Student: The target is peptidyl-prolyl cis-trans isomerase.

Target sequence: MKYQLIFILLLIFSLSACGDQKKKSPEGNSEEIPKEILKDTAKEPKKPKKKTPQSKYPIITEDNMVSFLTEYGKKNPENRVLVSTNHGDIEITLYEDTPLHRANFIYLVKQQYFDGTFFHRVVPNFIIQGGNSDNIKTNKKRKKLGPNYRLPAELDNGRKHEYGTVSGAKEYRKNPDKKTAPYEFFIFLGPPSSTGHLNGNYTIFGRVTKGMDVVEKIANLPHDETDWPLQNVYIEAKVLD

Starting minibinder: MRYLDEAREVVKKLPKSSPKYRRARDAFRRLRRRVEENEIMDSMAYYRFRRFAVAHGLGEYLPPPI

Co-folded model of the target and the binder:
């Protein structure tokens, strides 16, 4: 008589305790948050990533940001960008009186940062906001480009939010200097009465020159209670000469 | 400096006696860990926290989104 049954019972007991005790699923914290709120039916575009240039530039930091972007902006004078979505194209012209914001946006477009990001907030008669994603590839791009820098506010130009202006996003609190989060932007499409806390607080660095009909379409897409589109609106961007 | 620090401020505003306090704190801590482990970006973790907050009746504690 072989005691194989005793060994199997011990193994089953170990597997049962180990299997449920692994709690790999108890990262259910992430499950609780994304599943209750997010309708995850939208898929990121399955196209292979466009060629990402090998970085010949430093990681951008608070210490080198002004000098790097000032020099980059001089060598890269472009000011027109095409933002493409499945709903159509948006052409943006960037302002020369916001040189750090212009240079940063051109840099990120040429580094293909925005490709595979999406508009994560859409608010009818107000804004669409993008430059974010939940893809680890976007996080890897931010780490290579500069995960920790912010842009100083460029507010001393008399500009006000108007239909089609493009502004940098920022943290709401603990940001007394009104610094821009360099990877996120919004397009304004609201009336002047909805600019109350935007003017003097968010740097306007461009305007939409074509495709406000596309912006309006995106702003009116179905969304949840936090303004997140039920289907992600993915972005690709390129510089226009 | 971090977007997710806005979520910490929401948790700090909740009465510690509220049934929602521990749930919001734990949601914040889980998202913070995912940021530290490079699973999710800081700003995206914050926008996921906003979804959690609204879904759990905490929308009044959120700062304006813009």
């Amino acid at each position: 008589m072989k005691y194989q049954l005793i060994f199997i019972l011990l193994l089953i007991f170990s597997l049962s305790a180990c299997g449920d005790q692994k709690k790999k699923s108890p990262e259910g914290n992430s499950e609780e948050i994304p599943k209750e709120i997010l309708k995850d039916t939208a898929k990121e575009p399955k196209k292979p990533k466009k060629k990402t240039p090998q970085s010949k530039y430093p990681i951008i930091t608070e210490d080198n940001m002004v000098s790097f972007l000032t020099e980059y902006g001089k060598k890269n004078p472009e000011n027109r960008v095409l933002v493409s979505t499945n709903h159509g194209d948006i052409e943006i012209t960037l302002y020369e009186d916001t040189p750090l914001h212009r240079a940063n946006f051109i840099y990120l477009v040429k580094q293909q940062y925005f490709d595979g990001t999406f508009f994560h907030r859409v608010v009818p008669n107000f804004i669409i906001q993008g430059g974010n994603s939940d893809n680890i590839k976007t996080n890897k791009k931010r780490k290579k480009l500069g995960p920790n820098y912010r842009l100083p506010a460029e507010l001393d130009n008399g500009r006000k939010h108007e239909y089609g202006t493009v502004s940098g996003a920022k943290e709401y609190r603990k940001n007394p200097d009104k610094k821009t989060a360099p990877y996120e932007f919004f397009i304004f499409l609201g009336p002047p009465s909805s600019t109350g806390h935007l003017n003097g607080n968010y740097t306007i660095f461009g305007r939409v020159t074509k495709g406000m009909d596309v912006v309006e379409k995106i702003a009116n897409l179905p969304h949840d209670e936090t303004d997140w589109p039920l289907q992600n609106v993915y972005i690709e961007a390129k510089v226009l000469d | 400096m971090r977007y997710l620090d806005e979520a910490r401020e929401v948790v700090k505003k909740l009465p510690k006696s509220s049934p929602k306090y521990r749930r919001a704190r734990d949601a914040f801590r889980r998202l913070r860990r995912r940021v530290e482990e490079n699973e999710i970006m800081d700003s995206m973790a914050y926008y996921r926290f906003r979804r959690f907050a609204v879904a759990h009746g905490l929308g009044e504690y959120l700062p304006p989104p813009i």

Tutor: All structures and binding outcomes here are computed predictions, and none comes from an experiment.

Student: What do K13N and R51Y do in the first round?

Tutor: The variant is predicted to bind more weakly, so the start remains the working design. The substitutions remove positive charges from the binder's first and third helices. Neither design docks convincingly, so contacts cannot explain the difference.

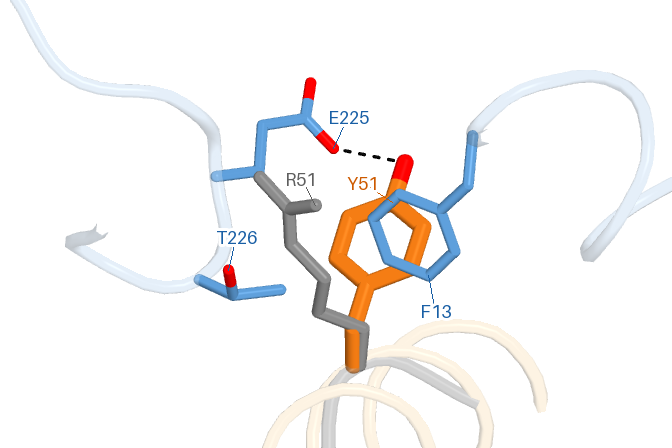
R51Y near target Glu225 and Thr226, with the old side chain gray, the new one orange and target residues blue. Throughout, dashed lines are the polar contacts of just the one model drawn; a bond that most other predictions lack is treated as absent in the text.

Student: What about Y47H and R48K, in the third helix?

Tutor: They come out ahead in the prediction and enter the working design. A credible pose appears, with binder His47 against target His120 and binder Lys48 forming a salt bridge to target Asp134. The smaller ring may fit better, but either substitution could be responsible.

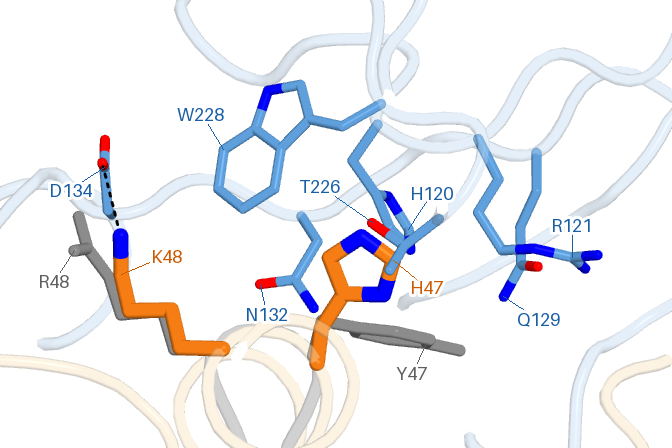
Y47H and R48K with target His120, Asp134 and Trp228.

Student: And M41S, in the loop before that helix?

Tutor: The modelled interaction gets much stronger, and Ser41 is kept. Methionine lay against target Thr138, Asn139 and Arg142, whereas serine retains only Arg142. The binder shifts, losing its Arg2 salt bridge to target Glu171 but gaining hydrogen bonds from Ser43 to target Arg142 and His47 to target Glu184. A small polar residue probably lets the helix settle better.

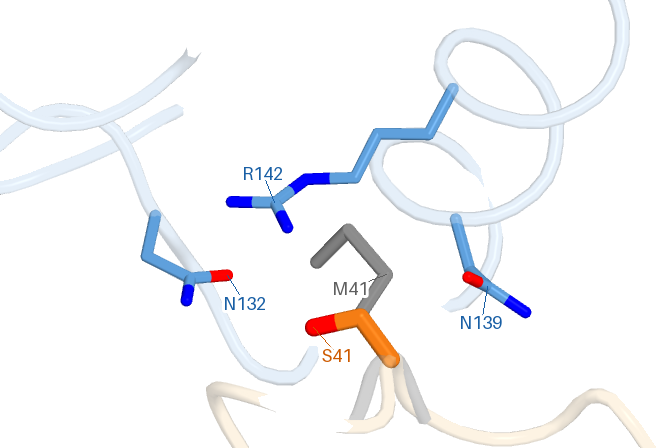
M41S with target Asn132, Asn139 and Arg142.

Student: How do K48M and R51E fare?

Tutor: They are predicted to be very damaging, leaving no reliable pose. Binder Lys48 paired with target Asp134, while Arg51 paired with target Asp224 and rested on Thr226 and Trp228. Removing one positive charge and reversing the other probably suits these acidic partners poorly.

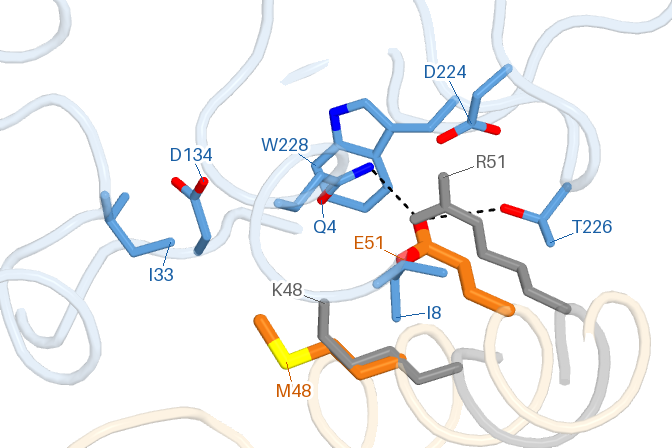
R51E and K48M with target Asp134, Asp224, Thr226 and Trp228.

Student: What happens with R32M and R50S, in the second and third helices?

Tutor: Predicted binding is much weaker. The arginines only grazed target Leu11 and Thr226, respectively. Yet the binder moves, losing the His47 bond to target Glu184, Tyr3's contact with target Ala181 and Ile66's with target Gln129. The slight local contacts don't explain why.

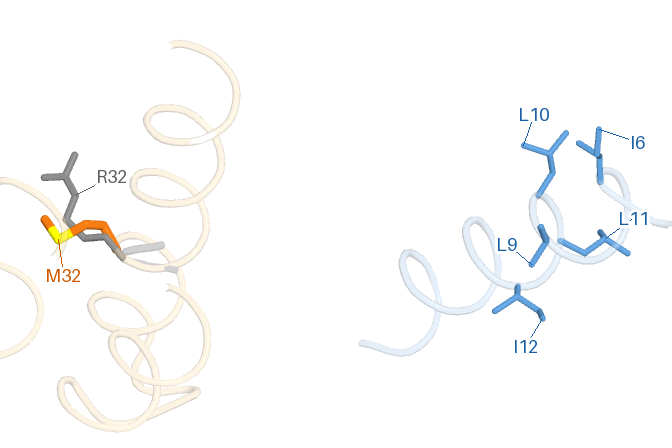
R32M with target Leu9, Leu10 and Leu11.

Student: And R25G with S41G?

Tutor: That pair falls behind in the prediction. Binder position 25, in the second helix, has no lasting target contact either way. Gly41 gives up serine's contact with target Arg142 and just brushes Asn139, and His47 loses its bond to target Glu184. Glycine may be too small at 41, or may loosen the helix at 25.

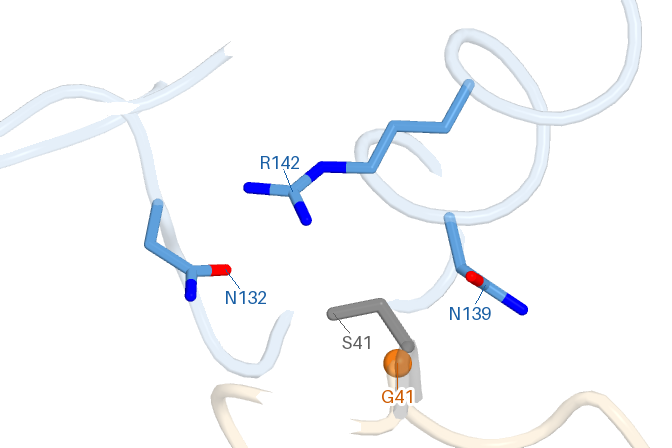
S41G with target Asn132, Asn139 and Arg142.

Student: What about the loop substitutions I40G and P65L?

Tutor: By the model, this variant is far less likely to bind, and its placement becomes uncertain. Binder Ile40 rested on target Asp134, and Pro65 on target Arg121. Losing isoleucine's bulk and proline's rigidity could leave both loops too mobile.

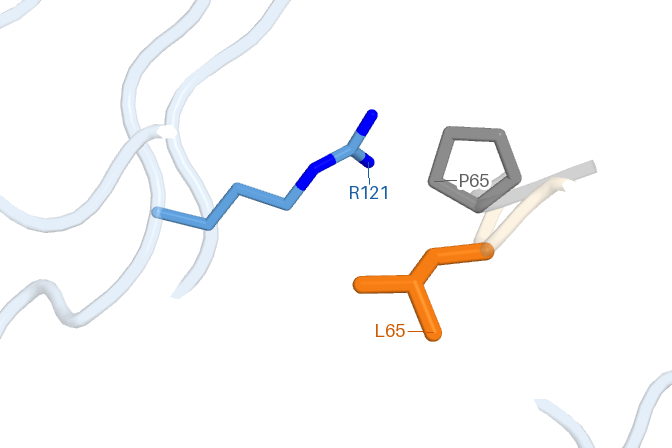
P65L with target Arg121.

Student: What does M44H do alone?

Tutor: It is predicted to be severely damaging, and no dependable pose remains. Met44, in the binder's third helix, nestled among target Phe118, Asn132, Ser133, Asp134 and Trp228. A flexible, nonpolar chain can mold itself to that partly aromatic pocket, as a rigid, polar ring presumably cannot.

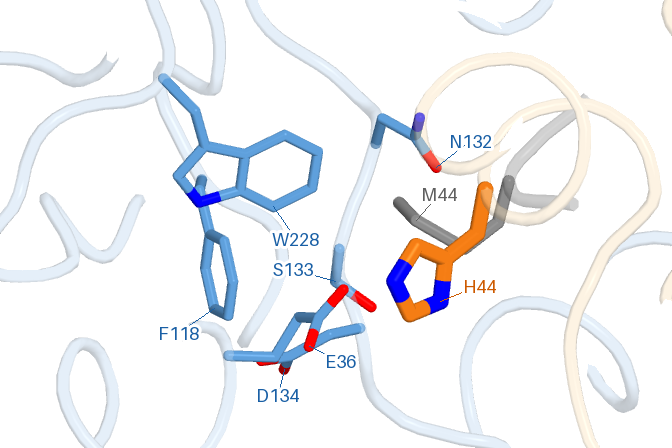
M44H with target Phe118, Asn132, Ser133, Asp134 and Trp228.

Student: And R23V with E39G?

Tutor: These are predicted to be advantageous and join the working design. Binder position 23, in the second helix, makes no steady contact, and loop position 39 skims the target around Ile136 before and after. As the pose shifts, binder Ile40 and Ile66 gain backbone hydrogen bonds to target Asn139 and Arg121, respectively. Ile66 also trades target Gln129 for Ala169. Any benefit seems indirect.

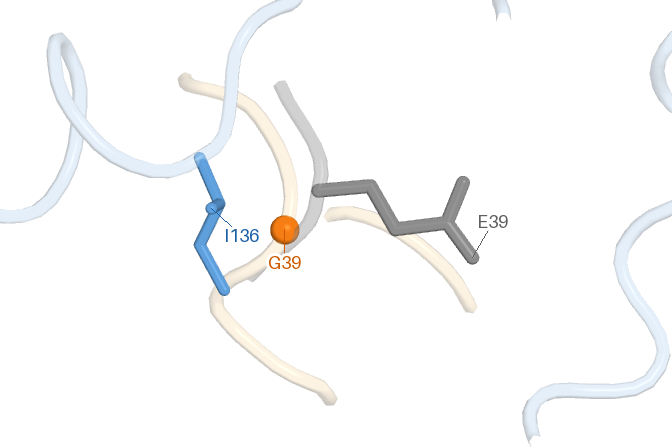
E39G with target Ile136.

Student: What if G39E restores the glutamate, together with P65L?

Tutor: The modelled interaction weakens. Binder Glu39 still only skims the target, and Leu65 meets target Arg121 as proline did. However, Ile40 loses its backbone bond to target Asn139, Met44 leaves target Phe118, and His47 loses its bond to target Glu184. New hydrogen bonds from binder Tyr3 and Ser43 apparently don't compensate.

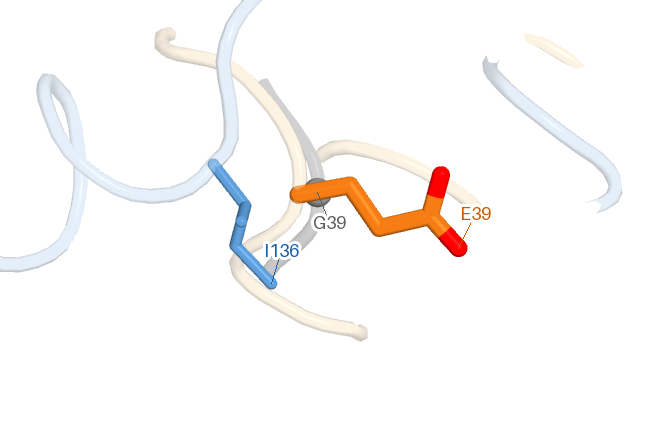
G39E with target Ile136.

Student: How about D5L and R34K, in the first and second helices?

Tutor: They come out far behind in the prediction. Binder position 5 has no steady target contact either way, and Lys34 loses arginine's faint touch on target Asp134. Binder Ser43 even gains a hydrogen bond to target Glu184, so contacts leave this large drop unexplained.

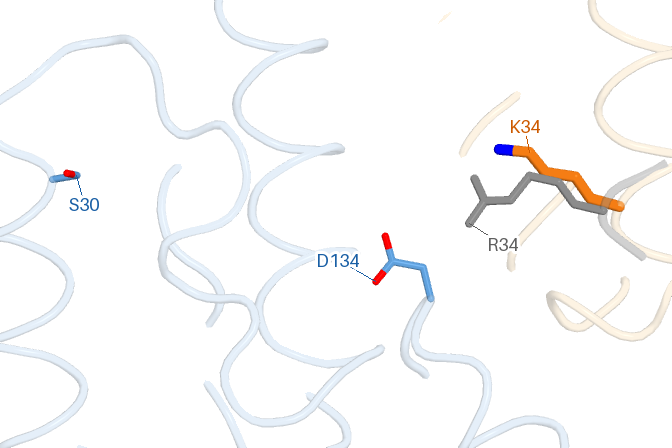
R34K with target Ser30 and Asp134.

Student: And R34T with M44L?

Tutor: Binding is predicted to be much weaker, with no trustworthy pose. Binder Arg34 was marginal to the interface, while Met44 filled the pocket by target Phe118 and Trp228. Branched leucine may fit poorly despite being nonpolar, though the previous round leaves position 34 under suspicion too.

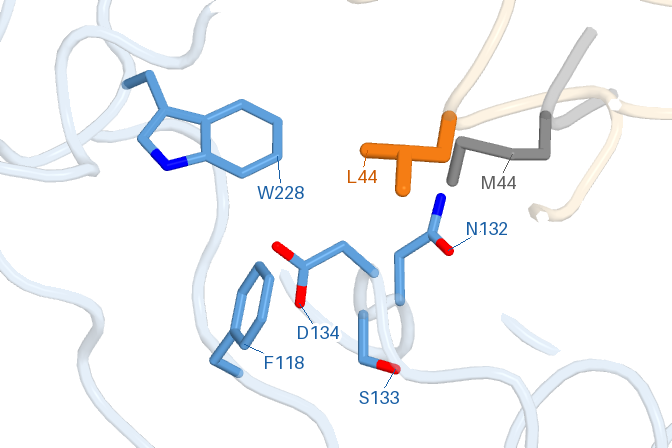
M44L with target Phe118, Asn132 and Trp228.

Student: What do D5T and E6K do in the first helix?

Tutor: The model finds binding far less likely and cannot place the binder with confidence. Its Asp5 had no regular partner, but Glu6 formed a salt bridge with target Arg173. Lysine would plausibly repel that arginine, although losing Asp5 may also matter.

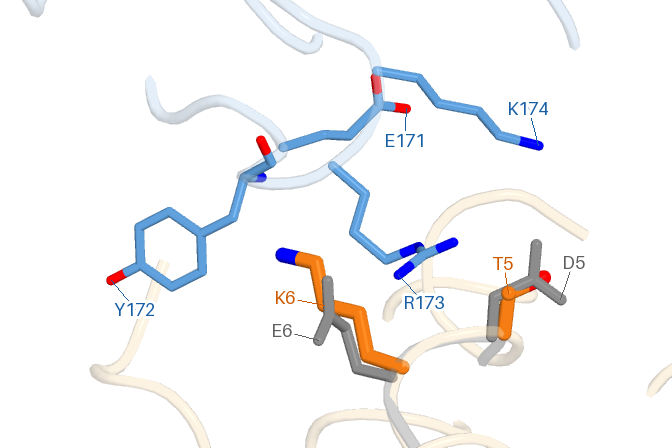
E6K and D5T with target Glu171, Tyr172 and Arg173.

Student: What about K48V and A55L, in the third helix?

Tutor: The modelled interaction gets far weaker. Valine cannot keep Lys48's salt bridge to target Asp134 and touches target Leu38 instead, while binder position 55 still lacks a steady partner. The binder shifts, with Ile40 leaving target Asp134 and His47 leaving target Glu184. This again suggests that 48 needs its charge.

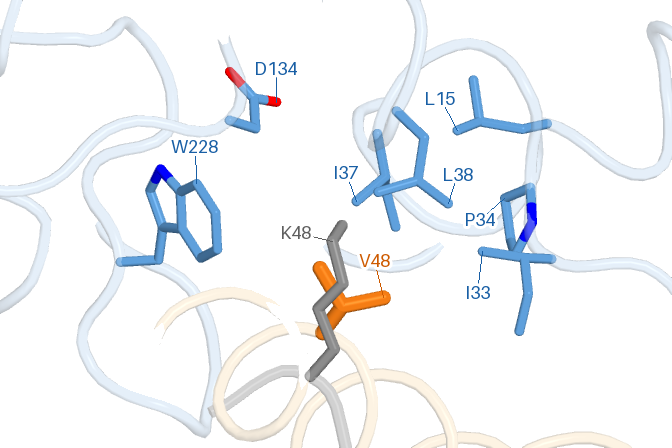
K48V with target Leu38, Asp134 and Trp228.

Student: And I40L with P63F, both in loops?

Tutor: They are predicted to be strongly damaging. Binder Leu40 preserves isoleucine's contacts, and Phe63 adds target Arg173 to proline's contact with Tyr172. But Arg2 leaves target Arg150, Met44 leaves target Phe118, and His47 loses its bond to target Glu184. Altered loop shapes may pull the binder out of position.

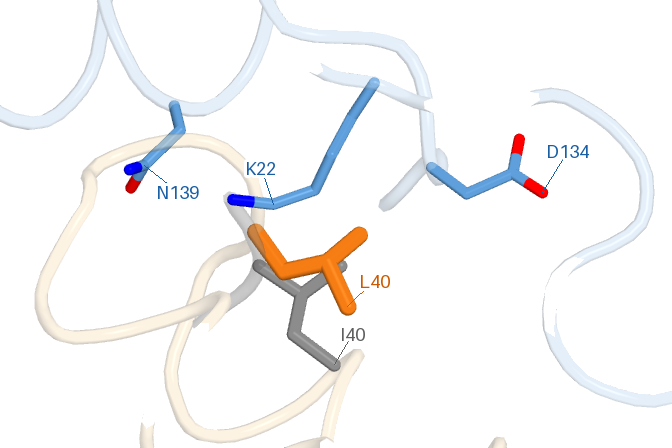
I40L with target Asp134 and Asn139.

Student: How do E9D and R30Y fare, in the first and second helices?

Tutor: The variant is predicted to bind much more weakly. Binder Asp9 turns a glancing contact with target Arg173 into a salt bridge, and Tyr30 finds target Ile33 and Leu38, where arginine had no steady partner. Meanwhile Glu6 loses its bridge to target Arg173, Met44 leaves target Phe118, and His47 leaves target Trp228. The new contacts seem to displace more useful ones.

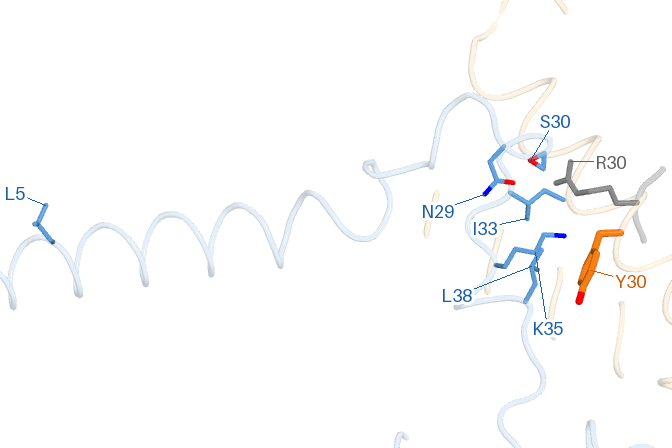
R30Y with target Ile33 and Leu38.

Student: And G39E with S43E?

Tutor: This pair is predicted to bind more tightly and becomes the working design. In the third helix, binder Glu43 replaces serine's hydrogen bond to target Asn132 with a salt bridge to Arg142, despite lying near negatively charged Glu184. Binder Tyr3 gains contact with target Lys170 and a hydrogen bond to the Glu171 backbone. Position 39 still only skims the surface, so the bridge is the likelier cause, though it is not isolated.

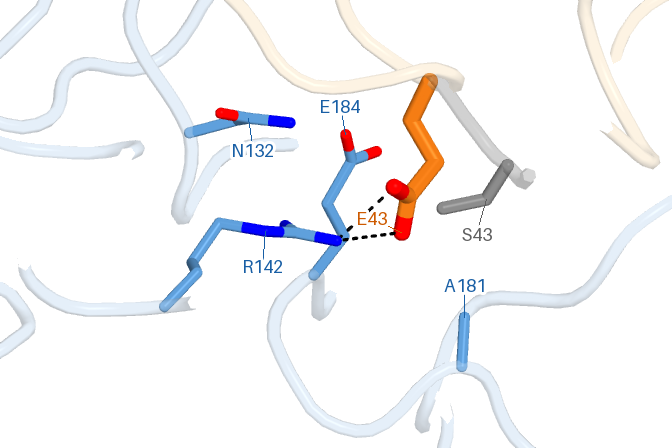
S43E with target Asn132, Arg142 and Glu184.

Student: Which design is best overall?

Tutor: That one, with a confident modelled interface and much stronger predicted binding than the start. It carries R23V, M41S, S43E, Y47H and R48K, with position 39 back to glutamate.

Final sequence: MRYLDEAREVVKKLPKSSPKYRVARDAFRRLRRRVEENEISDEMAYHKFRRFAVAHGLGEYLPPPI

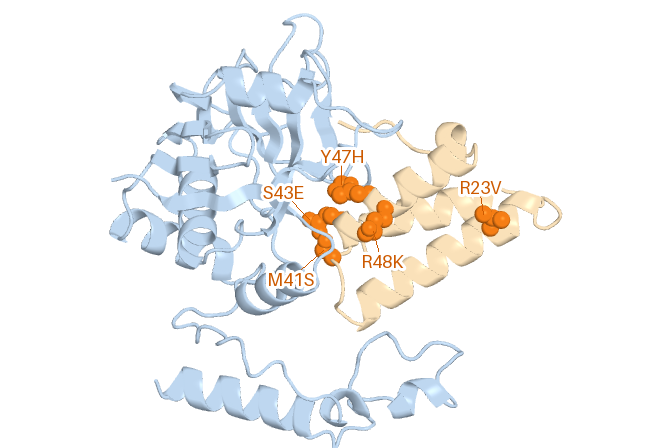
The final complex, with the target pale blue, the binder pale orange and side chains that differ from the start as orange spheres.

Student: So what does this target want from a binder?

Tutor: The predictions favor a third helix with flexible, nonpolar Met44 against target Phe118 and Trp228, and His47 hydrogen bonded to target His120 and Glu184. Around these they favor complementary charges: binder Lys48 for target Asp134, Arg51 for Asp224, Glu43 for Arg142 and, from the first helix, Glu6 for Arg173.

In the binder's loops, they favor small, polar Ser41, and Ile40 with its backbone bonded to target Asn139. In its tail, Pro63 and Pro64 rest on target Tyr172 and Pro65 on Arg121, while nonpolar Ile66 meets target Ile127, Ala169, Phe186 and Tyr202.

They disfavor histidine at 44 and methionine at 41, the only substitution sites tested alone. Paired substitutions also argue against removing or reversing those charges, putting glycine at 40 or 41, replacing Pro63 or Pro65, and gaining peripheral contacts at the expense of Met44 and His47.